# Fitting an antibody to an acidic site on a DUF2283 protein

How does an antibody grip a surface where carboxylates crowd around hydrophobic side chains? Covering the nonpolar groups sheds water, but any acid buried with them needs a new polar partner. This site on a bacterial DUF2283 domain-containing protein poses that problem.

Target: MKDFKVIYDEEEDILYIAKEGKEEEVVELSPGVNVELDSSGKLIGIELFNASAILKDVIEPLDKRIKAA

Starting antibody Fv: VH: QVQLVQSGGGVVQPRRSLRLSCAASGFTFSDYVMHWVRQAPGKGLEWVAVISSDGSEKYYADSVKGRFTVSRDNSKNTLYLQMNSLRAEDTSVYYCARQSGMRPSKSPLGTRLATWGQGTLVTVSS VL: QPVLTQPPSASGSPGQRVTISCSGSSSYSERAAVNWYQQLPGTAPKLLIYSNSYRRSGVPDRFSGSKSGTSASLAISGLQSEDEAVYYCAAADSSVPGGVVFGGGTKLTVL

Co-folded model of the target and the binder:
């Protein structure tokens, strides 16, 4: 099995985390969070819209913890 | 800077062939799905073809199926459209476009064509 | 193949708000996300809005998209002369992986 690749599209601000595979179904888990499944129901991809905002929400709290420690 | 630079257009007689090229720069071409979209003079946009990032999957609009072949050379960062058996109704500006994501999808979430080439005019006329 | 219907034209004065509709022809259109493209005269189309309401990076916030049922809208507030263009909605073609159906386009005139 090939590992997942991470691709960030700066023009759309979309983070794509995916491996090779043929997509059978795409499921919207929540607004801006999509998963791609193959014919066996296995995960082959994740799309995150507004990825810079998501990264900021993770990075800022993590940075505060590092500095407070 | 992400760029798609097109070439290969021109005037051609019906039933002849023409090959369009789309040269990519500023991104890892082999990671991206590529499309062709055309626009007849004074008309709207019409999707033509898609090719997966490794070239293993190719799909076409019914209007060109069997006559047009999309291909790519990832070592040269170039996308191609081979147009055979050309008809007057194929007269259009042809655009190449880069899709986000790694694969063509039937998903109702759709296809996003974020980066476009400048367009190449193909005129099919006797 | 699904059909997306747009008004052929729209107009507004500078500073006004204009909306451009995009109506789907089938029940598939309720599920299909709508993208919006702007085509300035003599140029290639430019992606503005994807997945109904997400603005592409660099697109001013006076452009907004929405969708209700089979009908989508592109709204432009604070209309400016440079907004004069043809606007296309687009959605997936359910029959072809990667396929795209475009609306007929709406020619926006700024008075």

Every structure and binding effect described here is a computational prediction, not a measurement.

H: and L: mark the antibody's heavy and light chains, each numbered sequentially; unprefixed residues belong to the target. Each design is built on and compared with the current lead, initially the starting antibody.

## Design 1

Is H:L109N a favourable mutation for binding?

Prediction: Neutral. In CDR-H3, H:Leu109 packs against Val26 and Asn34, whereas asparagine hydrogen-bonds to Asn34. The polar gain plausibly offsets the lost packing.

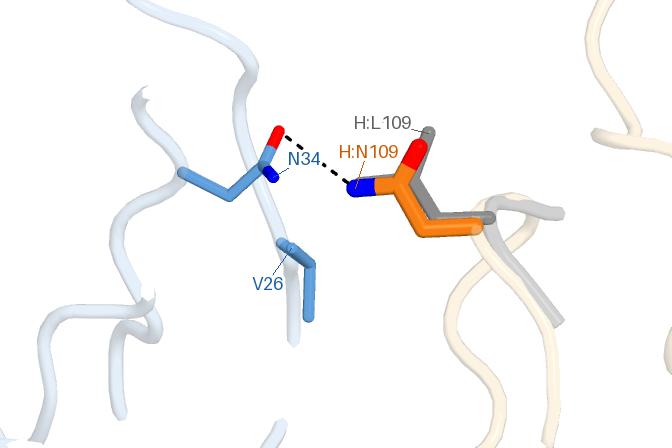
H:L109N beside Val26 and Asn34, with the old side chain gray, the new one orange and target residues blue. Dashes in these pictures mark polar contacts in a single prediction; some don't hold up in repeat predictions, and the text doesn't count them.

## Design 2

Is the interaction likely to be reinforced by H:K106D/H:L109H?

Prediction: No, likely left as is. CDR-H3 position 106 only grazes the target with either charge. H:His109 keeps the Val26 contact and hydrogen-bonds to Glu47. Glu23 gains partners, but H:Arg112 leaves Ile14, suggesting an even trade.

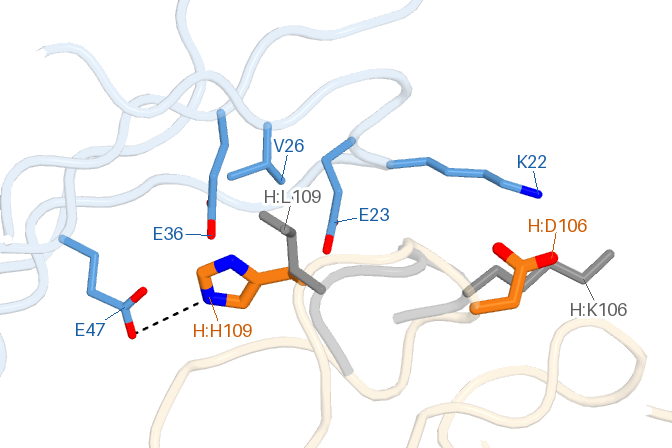
H:K106D/H:L109H near Lys22, Val26 and Glu47, with the old binder overlaid on the new pose.

## Design 3

How does H:R103M/H:S105D alter the interaction?

Prediction: It is diminished, and no reliable pose emerges. In the lead's CDR-H3, H:Arg103 forms a salt bridge with Glu36, hydrogen-bonds to the Lys19 and Gly21 backbone, and packs against Glu23 and Ile44. H:Ser105 hydrogen-bonds to Glu23. Methionine cannot replace arginine's polar bonds, and aspartate may repel Glu23; either could be responsible.

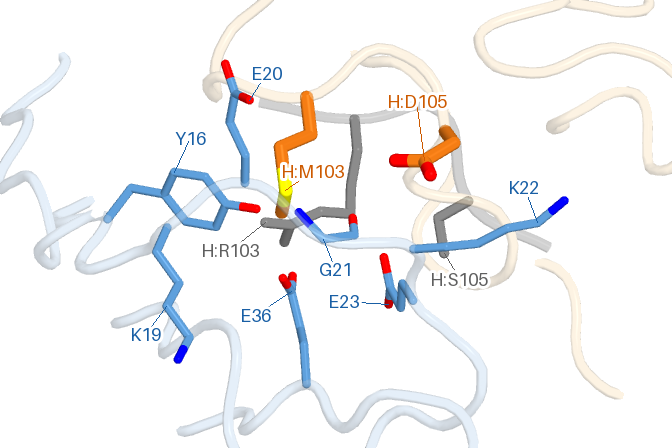
H:R103M/H:S105D with Lys19, Gly21, Glu23 and Glu36.

## Design 4

Does the antibody bind better with H:S105Q/L:S57Y?

Prediction: No, about the same. H:Gln105 hydrogen-bonds to Glu36 instead of Glu23, swapping one acidic partner for another. In CDR-L2, L:Tyr57 loses serine's backbone hydrogen bond with Glu11 and only brushes that residue, apparently at little net cost.

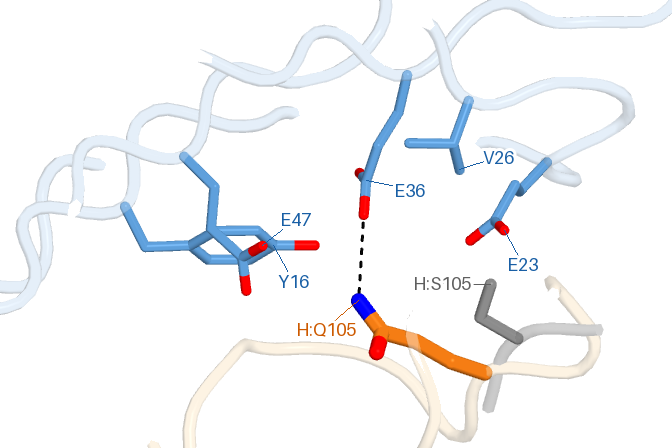
H:S105Q with Glu23 and Glu36.

## Design 5

What does L:Y54W do to the strength of the complex?

Prediction: Nothing notable. Both rings at this CDR-L2 position rest against Phe49 and Asn50. Tryptophan adds packing on Pro31 and Gly32 but gives up tyrosine's hydrogen bond to the Gly32 backbone, which may cancel the benefit.

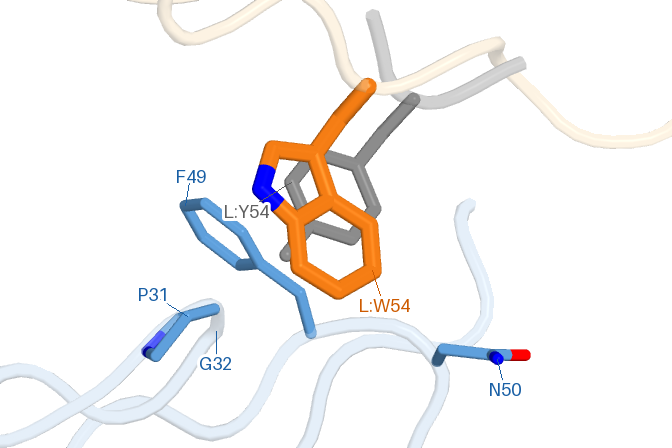
L:Y54W with Pro31, Gly32, Phe49 and Asn50.

## Design 6

How does H:T28E/H:G110A fare against the current lead?

Prediction: About equally. Neither position, in CDR-H1 and CDR-H3 respectively, holds a lasting target contact before or after, which probably explains the tolerance.

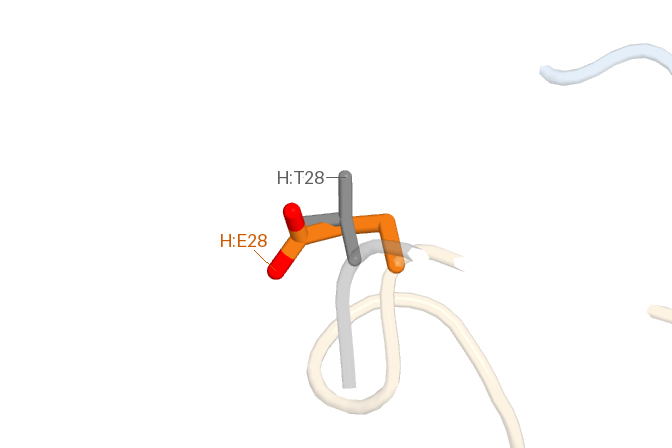
H:T28E, with no target residue close enough to draw.

## Design 7

Would you call H:T115H/L:S57G a favourable change?

Prediction: Neither favourable nor harmful. At the end of CDR-H3, H:His115 hydrogen-bonds to Glu11 as threonine does. L:Gly57 loses serine's packing but preserves the backbone bond with Glu11, which needs no side chain.

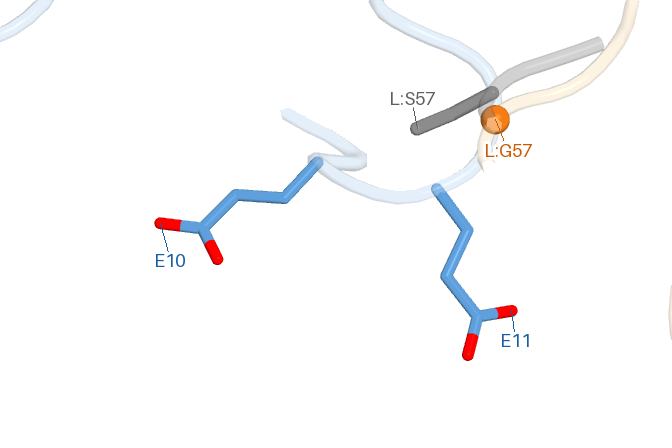
L:S57G beside Glu10 and Glu11.

## Design 8

Is H:R103H/H:R112Y likely to reinforce the interaction?

Prediction: No, likely to undermine it, leaving the pose uncertain. In the lead's CDR-H3, H:Arg112 pairs with Glu12 and Glu47 while lying against Ile14 and Phe49. Tyrosine lacks that charge, and histidine is shorter than H:Arg103 and mostly neutral. Both losses could matter on an acidic surface.

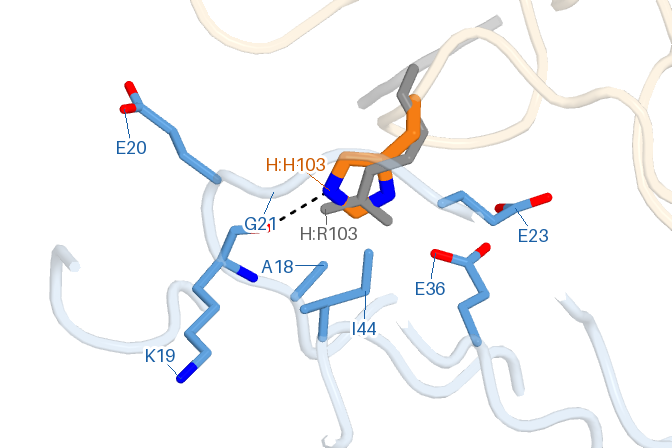
H:R103H with Lys19, Gly21, Glu36 and Ile44.

## Design 9

How does H:S107A/H:T115W affect the interaction?

Prediction: It leaves the strength essentially unaltered. H:Ala107 in CDR-H3 packs on Val26 as serine does, so the hydroxyl seems dispensable. H:Trp115 replaces a hydrogen bond to Glu11 with packing, and L:Arg56 loses its salt bridge there without evident penalty.

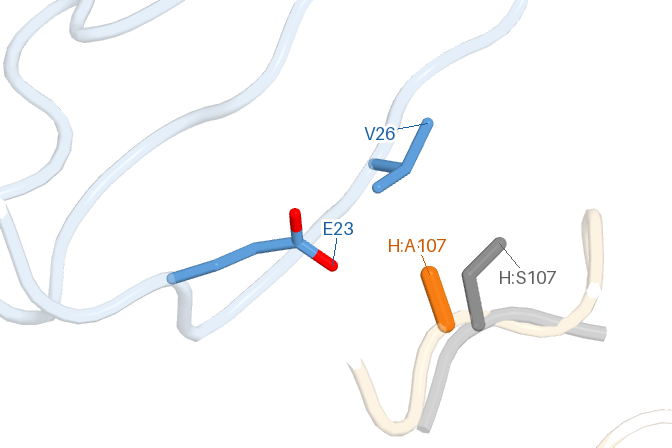
H:S107A near Glu23 and Val26.

## Design 10

Does H:S100R/H:R103S make the antibody bind better?

Prediction: No, worse, with no dependable pose. The mutations remove H:Ser100's hydrogen bond to Glu12 and H:Arg103's network around Glu36. CDR-H3 keeps its net charge, so placement appears to matter, though neither mutation can be blamed alone.

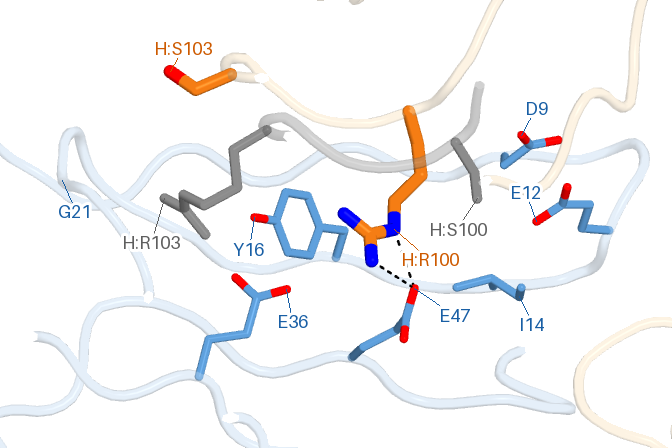
H:S100R/H:R103S with Asp9, Glu12, Gly21 and Glu36.

## Design 11

What does H:S53H do to the strength of the complex?

Prediction: Strengthens it greatly, and this becomes the current lead. H:Ser53 in CDR-H2 has no stable target contact, while the longer histidine hydrogen-bonds to Glu20. That acid lies near the like-charged H:Asp54, so a donor may be especially useful here. Elsewhere, H:Leu109 shifts from Val26 to Glu28, and H:Met102 leaves Ile7.

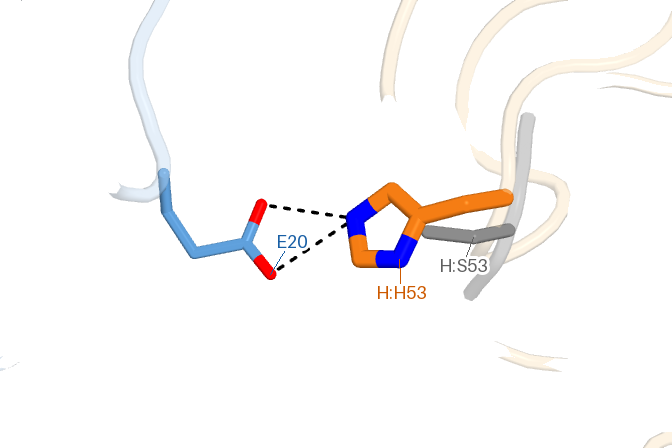
H:S53H beside Glu20.

## Design 12

How does H:R103Q/H:R112D compare with the current lead?

Prediction: It fares far worse, and its pose is unresolved. Glutamine can donate hydrogen bonds but cannot reproduce H:Arg103's salt bridge with Glu36. Aspartate puts a negative charge where H:Arg112 pairs with Glu47. Lost attraction and added repulsion probably combine.

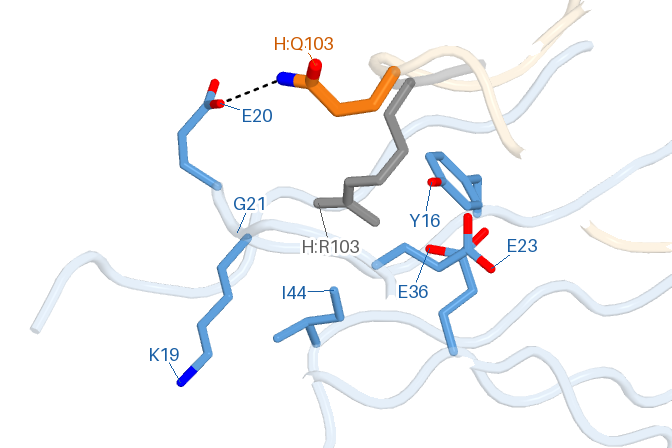
H:R103Q with Tyr16, Lys19, Gly21 and Glu36.

## Design 13

Could you say whether H:S100V/L:Y50S favours binding?

Prediction: Yes, it does, and both mutations enter the lead. H:Ser100, which by now hydrogen-bonds to Asp9, becomes a valine packed against Asp9, Ile14 and Tyr16. Asp9 gains a hydrogen bond from H:Tyr32. In the framework, L:Ser50 gives up tyrosine's bond to the Glu12 backbone and most of its Phe49 contact, while H:Arg112 loses its Glu47 salt bridge. Covering the hydrophobic patch may outweigh these losses, but valine is not tested alone.

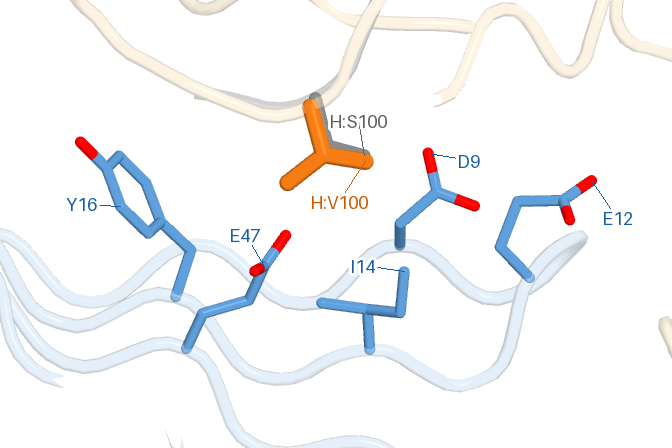
H:S100V with Asp9, Ile14 and Tyr16.

## Design 14

Is the interaction likely to be reinforced by H:Y32R?

Prediction: No, likely undermined. H:Tyr32 in CDR-H1 both packs against Asp9 and hydrogen-bonds to it; arginine substitutes a salt bridge. H:Arg98 already pairs with Asp9 and now loses its bridge to Glu11. A second cation may add too little to repay the loss of the ring.

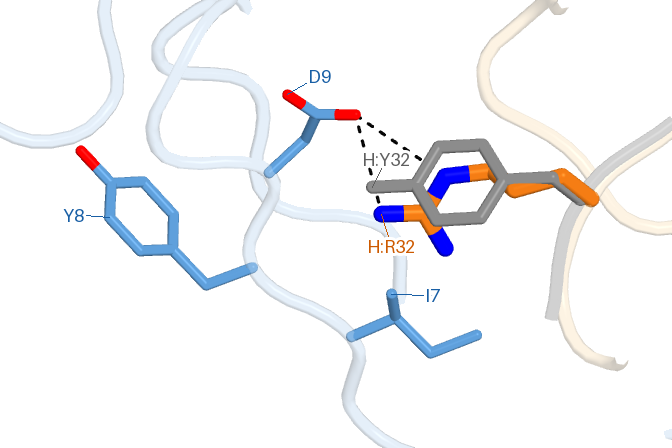
H:Y32R beside Ile7, Tyr8 and Asp9.

## Design 15

How does H:L113S/H:A114L alter the interaction?

Prediction: It is enhanced, and the pair joins the lead. In CDR-H3, H:Ser113 hydrogen-bonds to Glu12 where leucine has no lasting contact, while H:Leu114 gives up alanine's packing on that acid. The H:Thr111 backbone gains a bond to Glu47 and H:Leu109 reaches Val27, although H:Arg112 and L:Arg56 lose salt bridges to Glu12. The loop may sit better overall, but the two mutations' contributions cannot be separated.

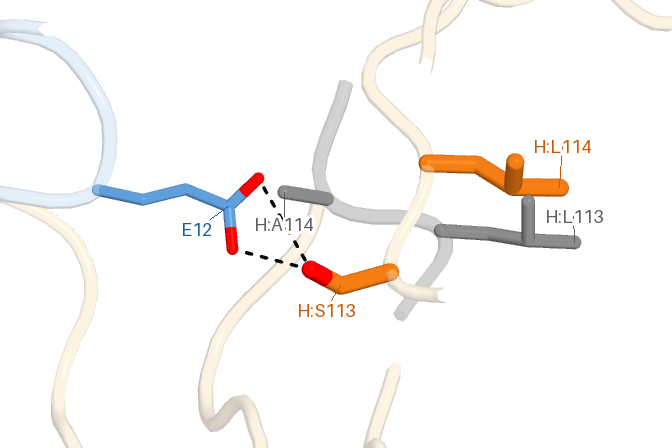
H:L113S/H:A114L beside Glu12.

## Design 16

Does the antibody bind better with H:R98L?

Prediction: No, worse. At the base of CDR-H3, H:Arg98 forms a salt bridge with Asp9, whereas leucine makes no sustained contact. H:Val100 also slips off Ile14, suggesting that the charge pair helps position the loop.

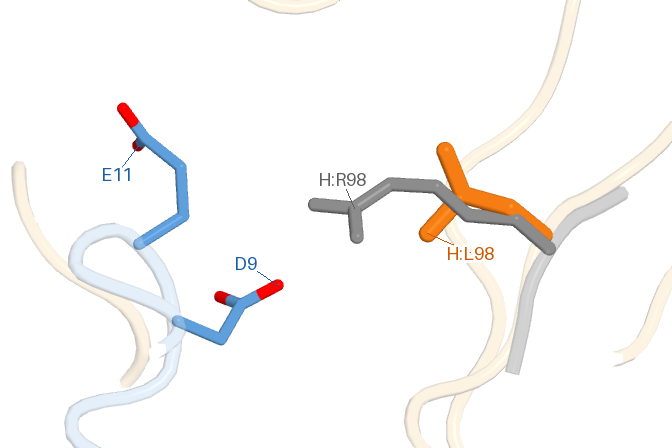
H:R98L near Asp9 and Glu11.

## Design 17

What does H:V100R do to the strength of the complex?

Prediction: Weakens it. Arginine keeps valine's contacts with Ile14 and Tyr16 and forms salt bridges with Asp9, Glu12 and Glu47, but H:Tyr32 loses its bond to Asp9. The contact gains do not explain the result. Stripping water from a large cation, or crowding its neighbours, may cost more than the bridges return.

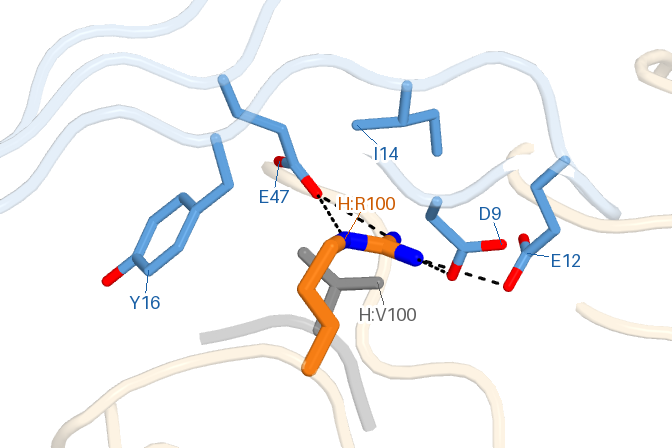
H:V100R with Asp9, Glu12, Ile14, Tyr16 and Glu47.

## The resulting antibody

Design 15 is the best overall, carrying H:S53H/H:S100V/H:L113S/H:A114L/L:Y50S. It is predicted to bind far better than the start, with a confidently modelled interface.

Final sequence: VH: QVQLVQSGGGVVQPRRSLRLSCAASGFTFSDYVMHWVRQAPGKGLEWVAVISHDGSEKYYADSVKGRFTVSRDNSKNTLYLQMNSLRAEDTSVYYCARQVGMRPSKSPLGTRSLTWGQGTLVTVSS VL: QPVLTQPPSASGSPGQRVTISCSGSSSYSERAAVNWYQQLPGTAPKLLISSNSYRRSGVPDRFSGSKSGTSASLAISGLQSEDEAVYYCAAADSSVPGGVVFGGGTKLTVL

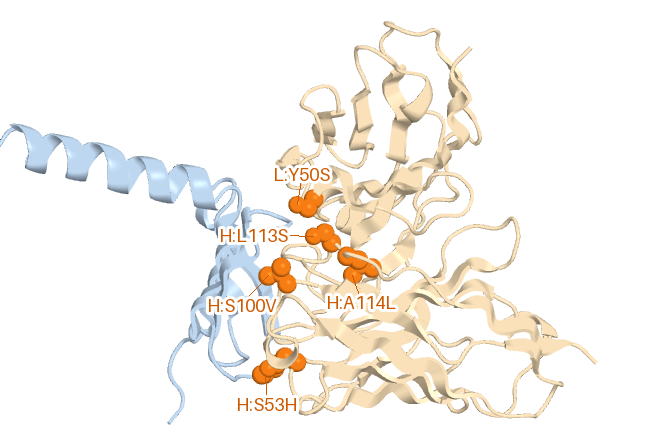
The final complex, with the target pale blue, the binder pale orange and side chains that differ from the start as orange spheres.

## What this target wants

The predictions favor well-placed hydrogen-bond donors for the acids: histidine at H:53 for Glu20, tyrosine at H:32 and arginine at H:98 for Asp9, and serine at H:113 for Glu12, the last supported only together with H:Leu114. They also favor keeping H:Arg103 between Glu36 and the Lys19 and Gly21 backbone. Every design replacing it is predicted to bind worse, although each carries a second mutation.

Over Ile14 and Tyr16, the models prefer compact, nonpolar H:Val100, with H:Met102 alongside covering Tyr16 and Ala18. An aromatic ring at L:54 suits Phe49, while H:105, H:107, H:109, H:115 and L:57 tolerate the alternatives tried.

The predictions argue against removing the charge at H:98, against introducing acids at H:105 or H:112 (each tested only alongside loss of H:Arg103), and against adding arginine at H:32 or H:100 simply because the target is acidic.